Shaping a minibinder against bacterial gluconokinase

Just past a run of three prolines, an asparagine sits in the first turn of the last helix of bacterial gluconokinase. That helix, a neighboring one and the nearby loops form the site for our 80-residue binder. Every structure and binding outcome you will meet here is computed; none is measured at the bench.

Our target: MASLPLVASERLTTMIIIVCGVSGTGKSTIASLLAKTLLLPFYDADDFHPSANIQKMRCGIALDDNDRRPWLDSLASKLAQWEVDGGAVLACSALKESYRQRLASQCSSQVEWIMLSGSIELLEKRLSSRTDHFFDLRLLDSQLKTLELPSYGWTIDISPPPNEIVAAIIEELNGT

Our starting binder: MSKKERRKAVKKLRRRLEAQVIERQQKQLDRFERAIQKQLAKGRITKEQAKEMRAAFNELSREQFKELMREVREETAALL

Modelled complex:
């Protein structure tokens, strides 16, 4: 009988983790720090828009779900490849259930969903320090109205410093 | 309150807040180490990976500690 590789000691944990949240939650910052800590690659969903979407956004035109579909499908394909390659952390707002289902549709294992959450007062305070906080606050309101909270995954409070947020996420992932 | 009394009160406040930052830092390092030990026990990471993960978290924690201590010192200095 050929010797079997040691199942646990030779395997890297393979995980696809998607860090979600509305504007002001710091999802790209937290996802990047989490990826560094877990020794996983970091990706930002906004880097994967097709050029047509980029042109619409530059012209100040809001994307609709027809615009998002090819973007979400491209990300779903990437997520499946990254799973095969050993895992990844993706920052993506993923505010609606239909978006999340589409993103995870090609992965063979369960995707780990992290929803960053903060009080409206905290989010408003963080956004009010920006140059055009009037626009940012209206964007936040729109995103909160769009948000469909998942019944799965982990909701993580953003009020602590980043190292505590990262430690909390890793603690929750251990319970999987 | 005299200037001397105010300076003494602010100095005590600063030391107490600094101690809280130190304690909070130690709690998060311990929390992270427990998570690493669980991953090692489950065989999800190697000892070499655990070493790299600790180094990454220690660097993140060091940067956060410096920022929090700077904030305490700046805010308490403003009370003088």
């Amino acid at each position: 009988m050929a010797s079997l590789p040691l199942v646990a000691s030779e395997r890297l944990t393979t995980m696809i983790i998607i860090v979600c949240g509305v504007s002001g939650t710091g999802k790209s910052t937290i996802a990047s720090l989490l990826a560094k800590t877990l020794l996983l690659p970091f990706y930002d969903a906004d880097d994967f828009h097709p050029s047509a979407n980029i042109q619409k956004m530059r012209c100040g035109i809001a994307l609709d779900d027809n615009d998002r579909r090819p973007w979400l499908d491209s990300l779903a394909s990437k997520l499946a490849q990254w799973e095969v390659d050993g895992g990844a952390v993706l920052a993506c707002s993923a505010l609606k259930e239909s978006y999340r289902q589409r993103l995870a549709s090609q992965c063979s294992s369960q995707v780990e969903w992290i929803m960053l959450s903060g009080s409206i007062e905290l989010l408003e305070k963080r956004l009010s320090s920006r140059t055009d906080h009037f626009f940012d606050l209206r964007l936040l309101d729109s995103q909160l109205k769009t948000l469909e909270l998942p019944s799965y995954g982990w909701t993580i409070d953003i009020s602590p410093p980043p190292n505590e947020i990262v430690a909390a996420i890793i603690e929750e992932l251990n319970g999987t | 309150m005299s200037k001397k009394e105010r300076r003494k009160a602010v100095k005590k406040l600063r030391r107490r807040l600094e101690a809280q930052v130190i304690e909070r830092q130690q709690k998060q390092l311990d929390r992270f180490e427990r998570a690493i030990q669980k991953q090692l026990a489950k065989g999800r990471i190697t000892k070499e990976q655990a070493k790299e993960m600790r180094a990454a978290f220690n660097e993140l924690s060091r940067e956060q500690f410096k920022e929090l201590m700077r904030e305490v010192r700046e805010e308490t200095a403003a009370l003088l």

We compare each mutant with the template, meaning the best design so far. Substitutions are always in the binder.

1. We begin with R24→N + L60→Q. R24, in helix 1, touches target P161 and forms a salt bridge with E164; L60, in helix 2, rests against target L33, N163 and V166. With both applied, predicted binding falls sharply. No reliable pose emerges. Losing a charge pair could matter, as could putting an amide on a greasy patch, and we cannot separate the two.

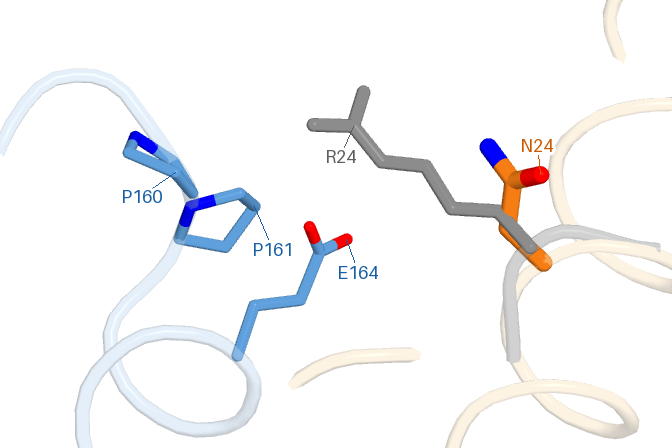
R24→N, overlaid on the template's pose near target P160, P161 and E164, with the old side chain gray, the new one orange and target residues blue. The close-ups each come from a single predicted structure, whose polar contacts are dashed; the text follows the consensus of the predictions, so the two can differ.

2. K12→E reverses a charge in helix 1, at a position with no lasting target contact. Predicted binding is essentially unaffected. The glutamate finds no partner either, which probably explains the indifference, although binder R24 stops packing against target E164.

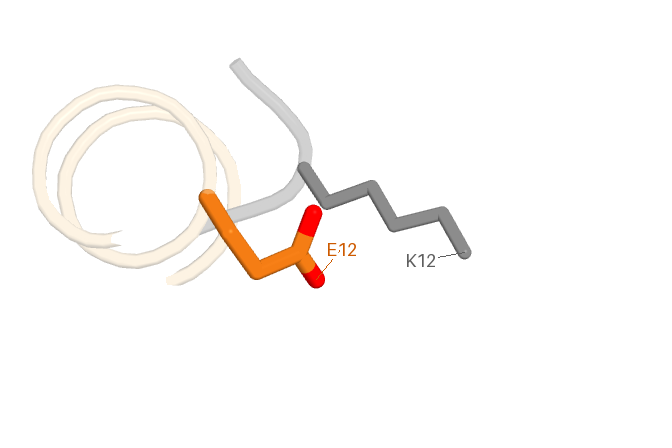
K12→E, with no target residue near enough to draw.

3. In A56→S + L68→F, both in helix 2, the alanine lies against target K36 and the leucine against P161. This mutant should bind less avidly than the template. The serine hydrogen-bonds to the K36 backbone, the phenylalanine still meets P161, and binder Q64 loses target P162. Either substitution could be responsible, but notice that an extra hydrogen bond guarantees nothing.

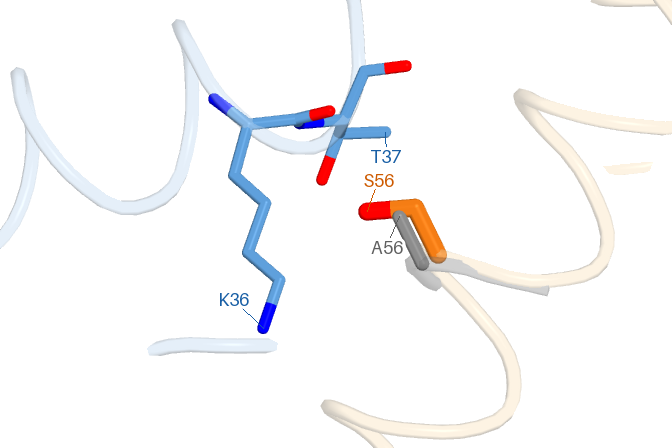
A56→S beside target K36 and T37.

4. Next is R31→I + Q64→R. R31, in helix 1, lies along target A168 and pairs with E171; Q64, in helix 2, covers P161, P162 and N163. The variant performs far worse than the template in the prediction. We get no trustworthy pose. Isoleucine cannot make the salt bridge, and arginine may sit poorly at the positively polarized start of a helix; either could contribute.

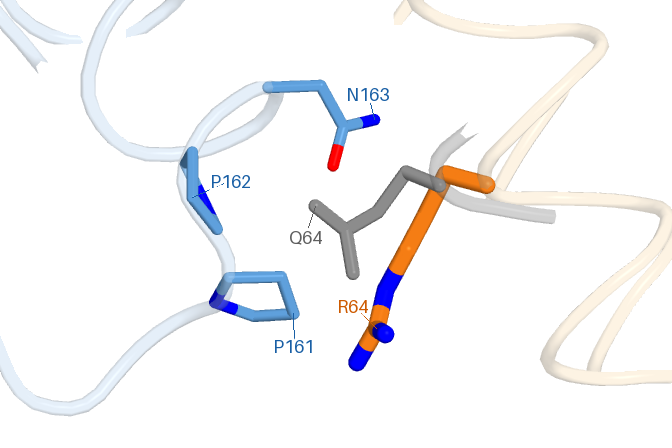
Q64→R beside target P161, P162 and N163.

5. M53→L changes a helix 2 residue nestled against target L38 and L39. If we apply it, predicted binding drops steeply. The model cannot place the binder with confidence. Both side chains are hydrophobic, so shape is the likely issue: a branched residue may not fit where slender, flexible methionine does.

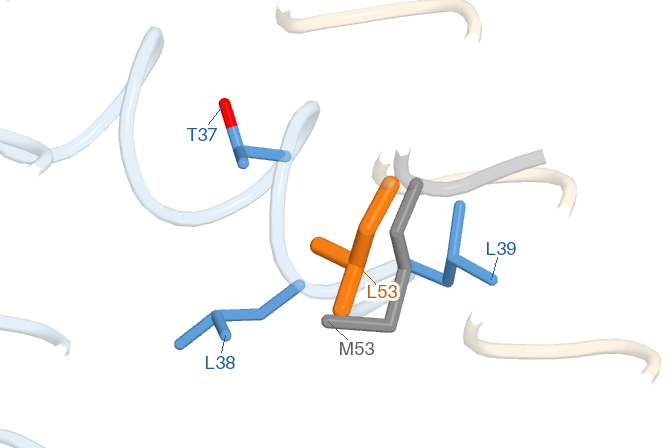
M53→L, overlaid on the template's pose near target T37, L38 and L39.

6. F32→Y + M53→I alters that same methionine along with a helix 1 ring that presses on target T37 and I170. Predicted binding suffers badly. There is no dependable pose to inspect. Branching at 53 is again a suspect, though tyrosine's hydroxyl may also be hard to bury.

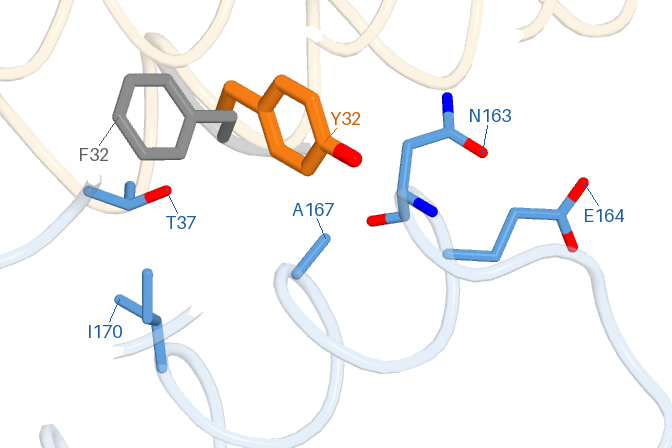
F32→Y, overlaid on the template's pose near target T37, A167 and I170.

7. Now take F57→L, in helix 2, where the ring spans target T37, N163, V166 and A167. This mutant should bind far less avidly than the template. Its placement is uncertain. Leucine is smaller and lacks a flat face, so it probably underfills the space between the two target helices.

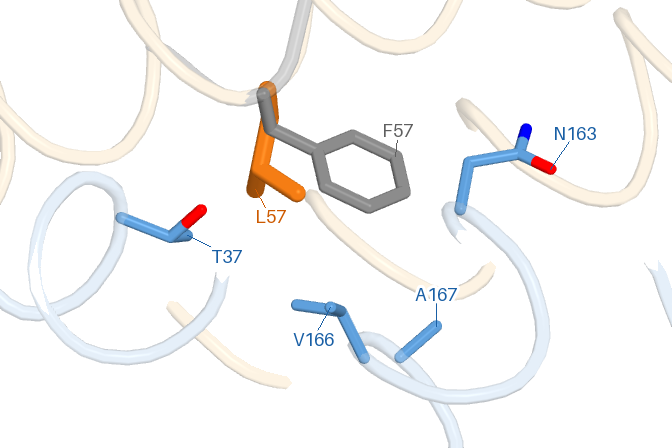
F57→L, overlaid on the template's pose near target T37, N163, V166 and A167.

8. T46→Q lies in the loop joining the binder's helices, where threonine keeps no steady hold on the target. The modelled variant performs on par with the template. Glutamine makes no steady contact either. Binder Q49 loses target L39, and binder S61 its hydrogen bond to N163, apparently at little cost.

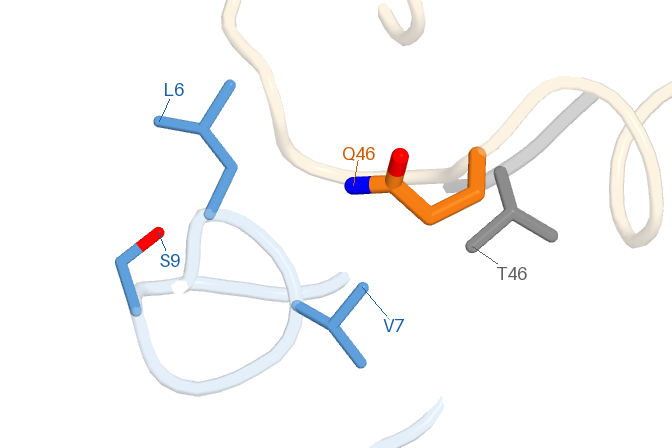
T46→Q with target L6, V7 and S9.

9. Q39→D replaces a helix 1 glutamine that touches and hydrogen-bonds to target N174. With it, predicted binding goes down a long way. No convincing pose remains. Aspartate is shorter, charged and lacks a side-chain hydrogen-bond donor, so it plausibly cannot reproduce the pairing of two amides.

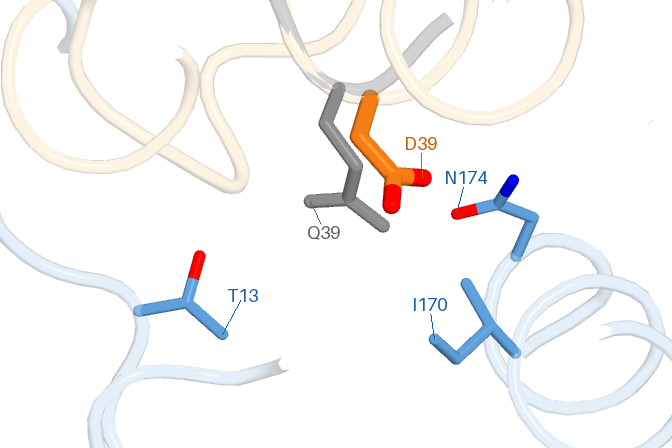
Q39→D, overlaid on the template's pose near target T13, I170 and N174.

10. A56→G removes the methyl group resting on target K36. Predicted binding suffers severely. The model settles on no firm arrangement. Glycine gives up that contact and tends to loosen helices, so alanine may be supplying both a snug fit and stiffness.

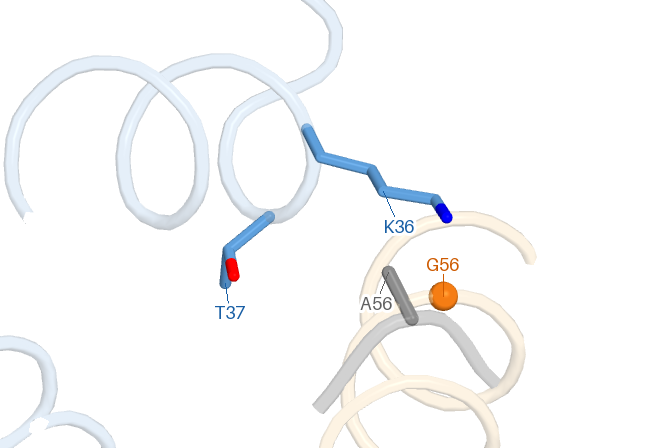
A56→G beside target K36 and T37.

11. Consider A35→M + R44→K. In helix 1, A35 has a backbone hydrogen bond with target N174; in the loop, R44 only grazes target R11 to T13 and the chain's far end. This mutant should bind less avidly than the template. Methionine now packs against I170 and N174, without that hydrogen bond, while lysine skims E10 to L12. Binder F32 loses I170, M53 loses L38, and R31 trades A168 for A167. The larger residue at 35 may crowd its neighbors, though we cannot clear the lysine.

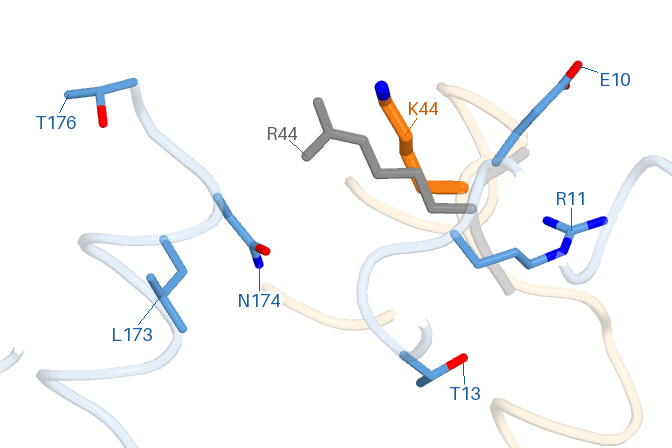
R44→K near target E10, R11, T13 and N174.

12. Q28→A shortens a helix 1 side chain that leans on target E164. The variant performs better than the template in the prediction. Alanine only brushes N163, E164 and A167, but binder R31 gains target A167 and binder A35 gains I170. Less bulk probably lets helix 1 settle closer. We carry Q28→A forward in our new template.

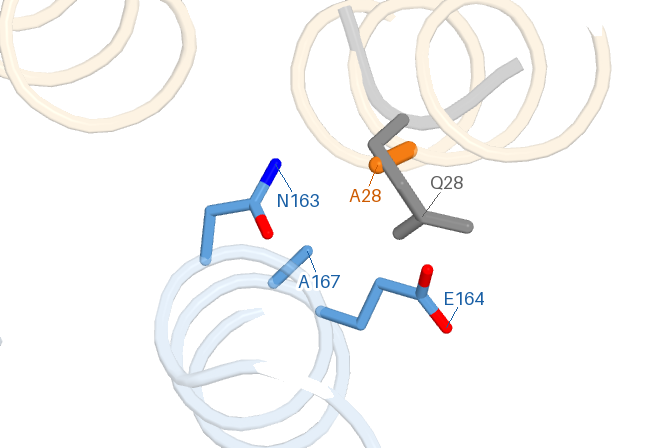
Q28→A facing target N163, E164 and A167.

13. R24→G strips away the arginine that touches target P161 and pairs with E164. Predicted binding stays about flat, so we keep the template. Glycine scarcely reaches E164, while binder A28 now packs against N163 and E164. The salt bridge looks dispensable here. That casts suspicion on L60→Q in our first mutant, although both the template and the replacement at 24 differ.

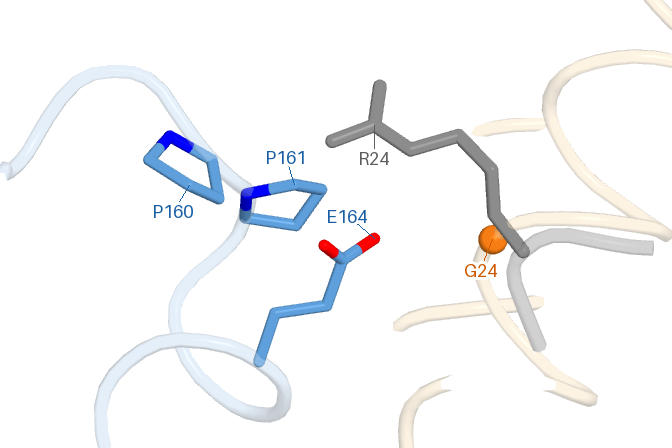
R24→G near target P160, P161 and E164.

14. With E52→F + M53→I we change helix 2 neighbors that both touch target L39, the methionine also reaching L38. Predicted binding suffers greatly. Yet phenylalanine keeps L39, isoleucine touches T37, L38 and L39, and binder Q49 gains a hydrogen bond to the target E10 backbone; binder R31 loses A167. These contacts do not explain so large a fall. We can say that every mutant with a branched residue at 53 fares poorly, though only leucine is tested alone.

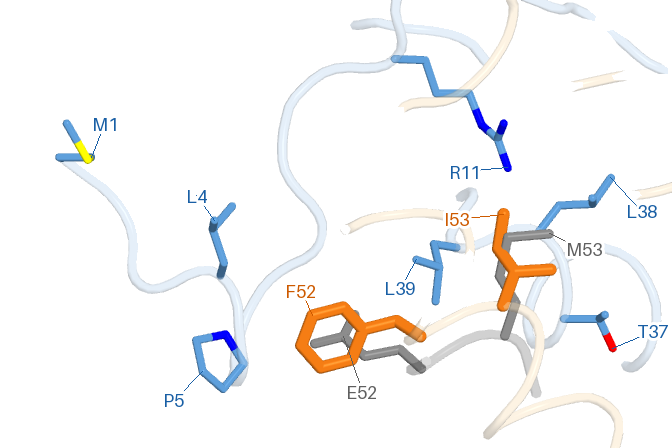
E52→F + M53→I near target R11, T37, L38 and L39.

15. E52→Q + L68→Q puts amides in helix 2 where glutamate meets target L39 and leucine meets P161. This mutant should bind more avidly than the template. Both glutamines keep those partners, and binder Q64 loses P161, so contacts offer no clear explanation. Removing a charge beside a leucine may help, or a polar residue may suit the interface's edge. We cannot credit either alone, and both join the template.

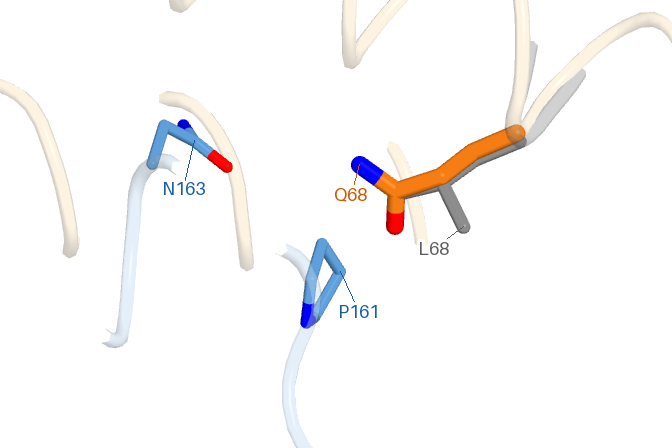
L68→Q beside target P161 and N163.

16. R31→K changes the helix 1 residue that lies across target A167 and A168 and pairs with E171. The modelled variant performs on par with the template, which we retain. Lysine keeps A167 and the salt bridge but loses A168, and binder R44 picks up target E10. A long, positive side chain of either kind seems sufficient.

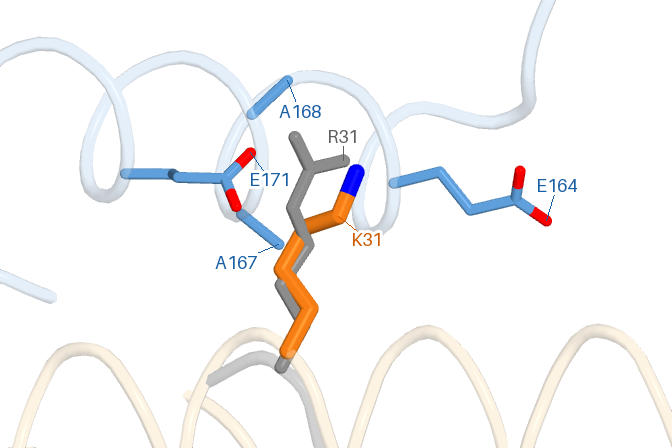
R31→K near target A167, A168 and E171.

Our best design, then, is mutant 15, carrying Q28→A + E52→Q + L68→Q. It has a confidently modelled interface and is predicted to bind better than the starting binder.

Its sequence: MSKKERRKAVKKLRRRLEAQVIERQQKALDRFERAIQKQLAKGRITKEQAKQMRAAFNELSREQFKEQMREVREETAALL

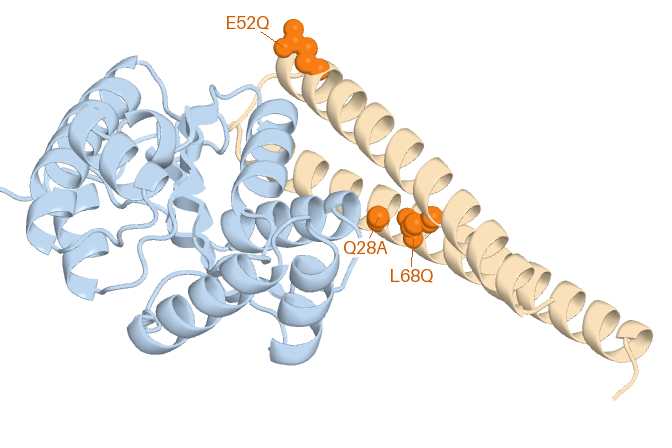
The final complex, target pale blue and binder pale orange, with side chains that differ from the start as orange spheres.

So what does this target want? The predictions favor a closely fitted hydrophobic center: binder F57 between target T37 and V166, unbranched M53 against L38 and L39, and A56 against K36. They also lean toward keeping binder F32 on target I170, L60 on L33 and V166, Q64 by P162 and N163, and a small residue at 35, though we only change these in pairs.

Around that center, they favor binder Q39 to hydrogen-bond with target N174, arginine or lysine at 31 facing E171, alanine at 28, and glutamines together at 52 and 68. Binder positions 12, 24 and 46 each tolerate a substitution. The changes they warn against are branching at 53, trading the ring at 57 for leucine, glycine at 56 and aspartate at 39.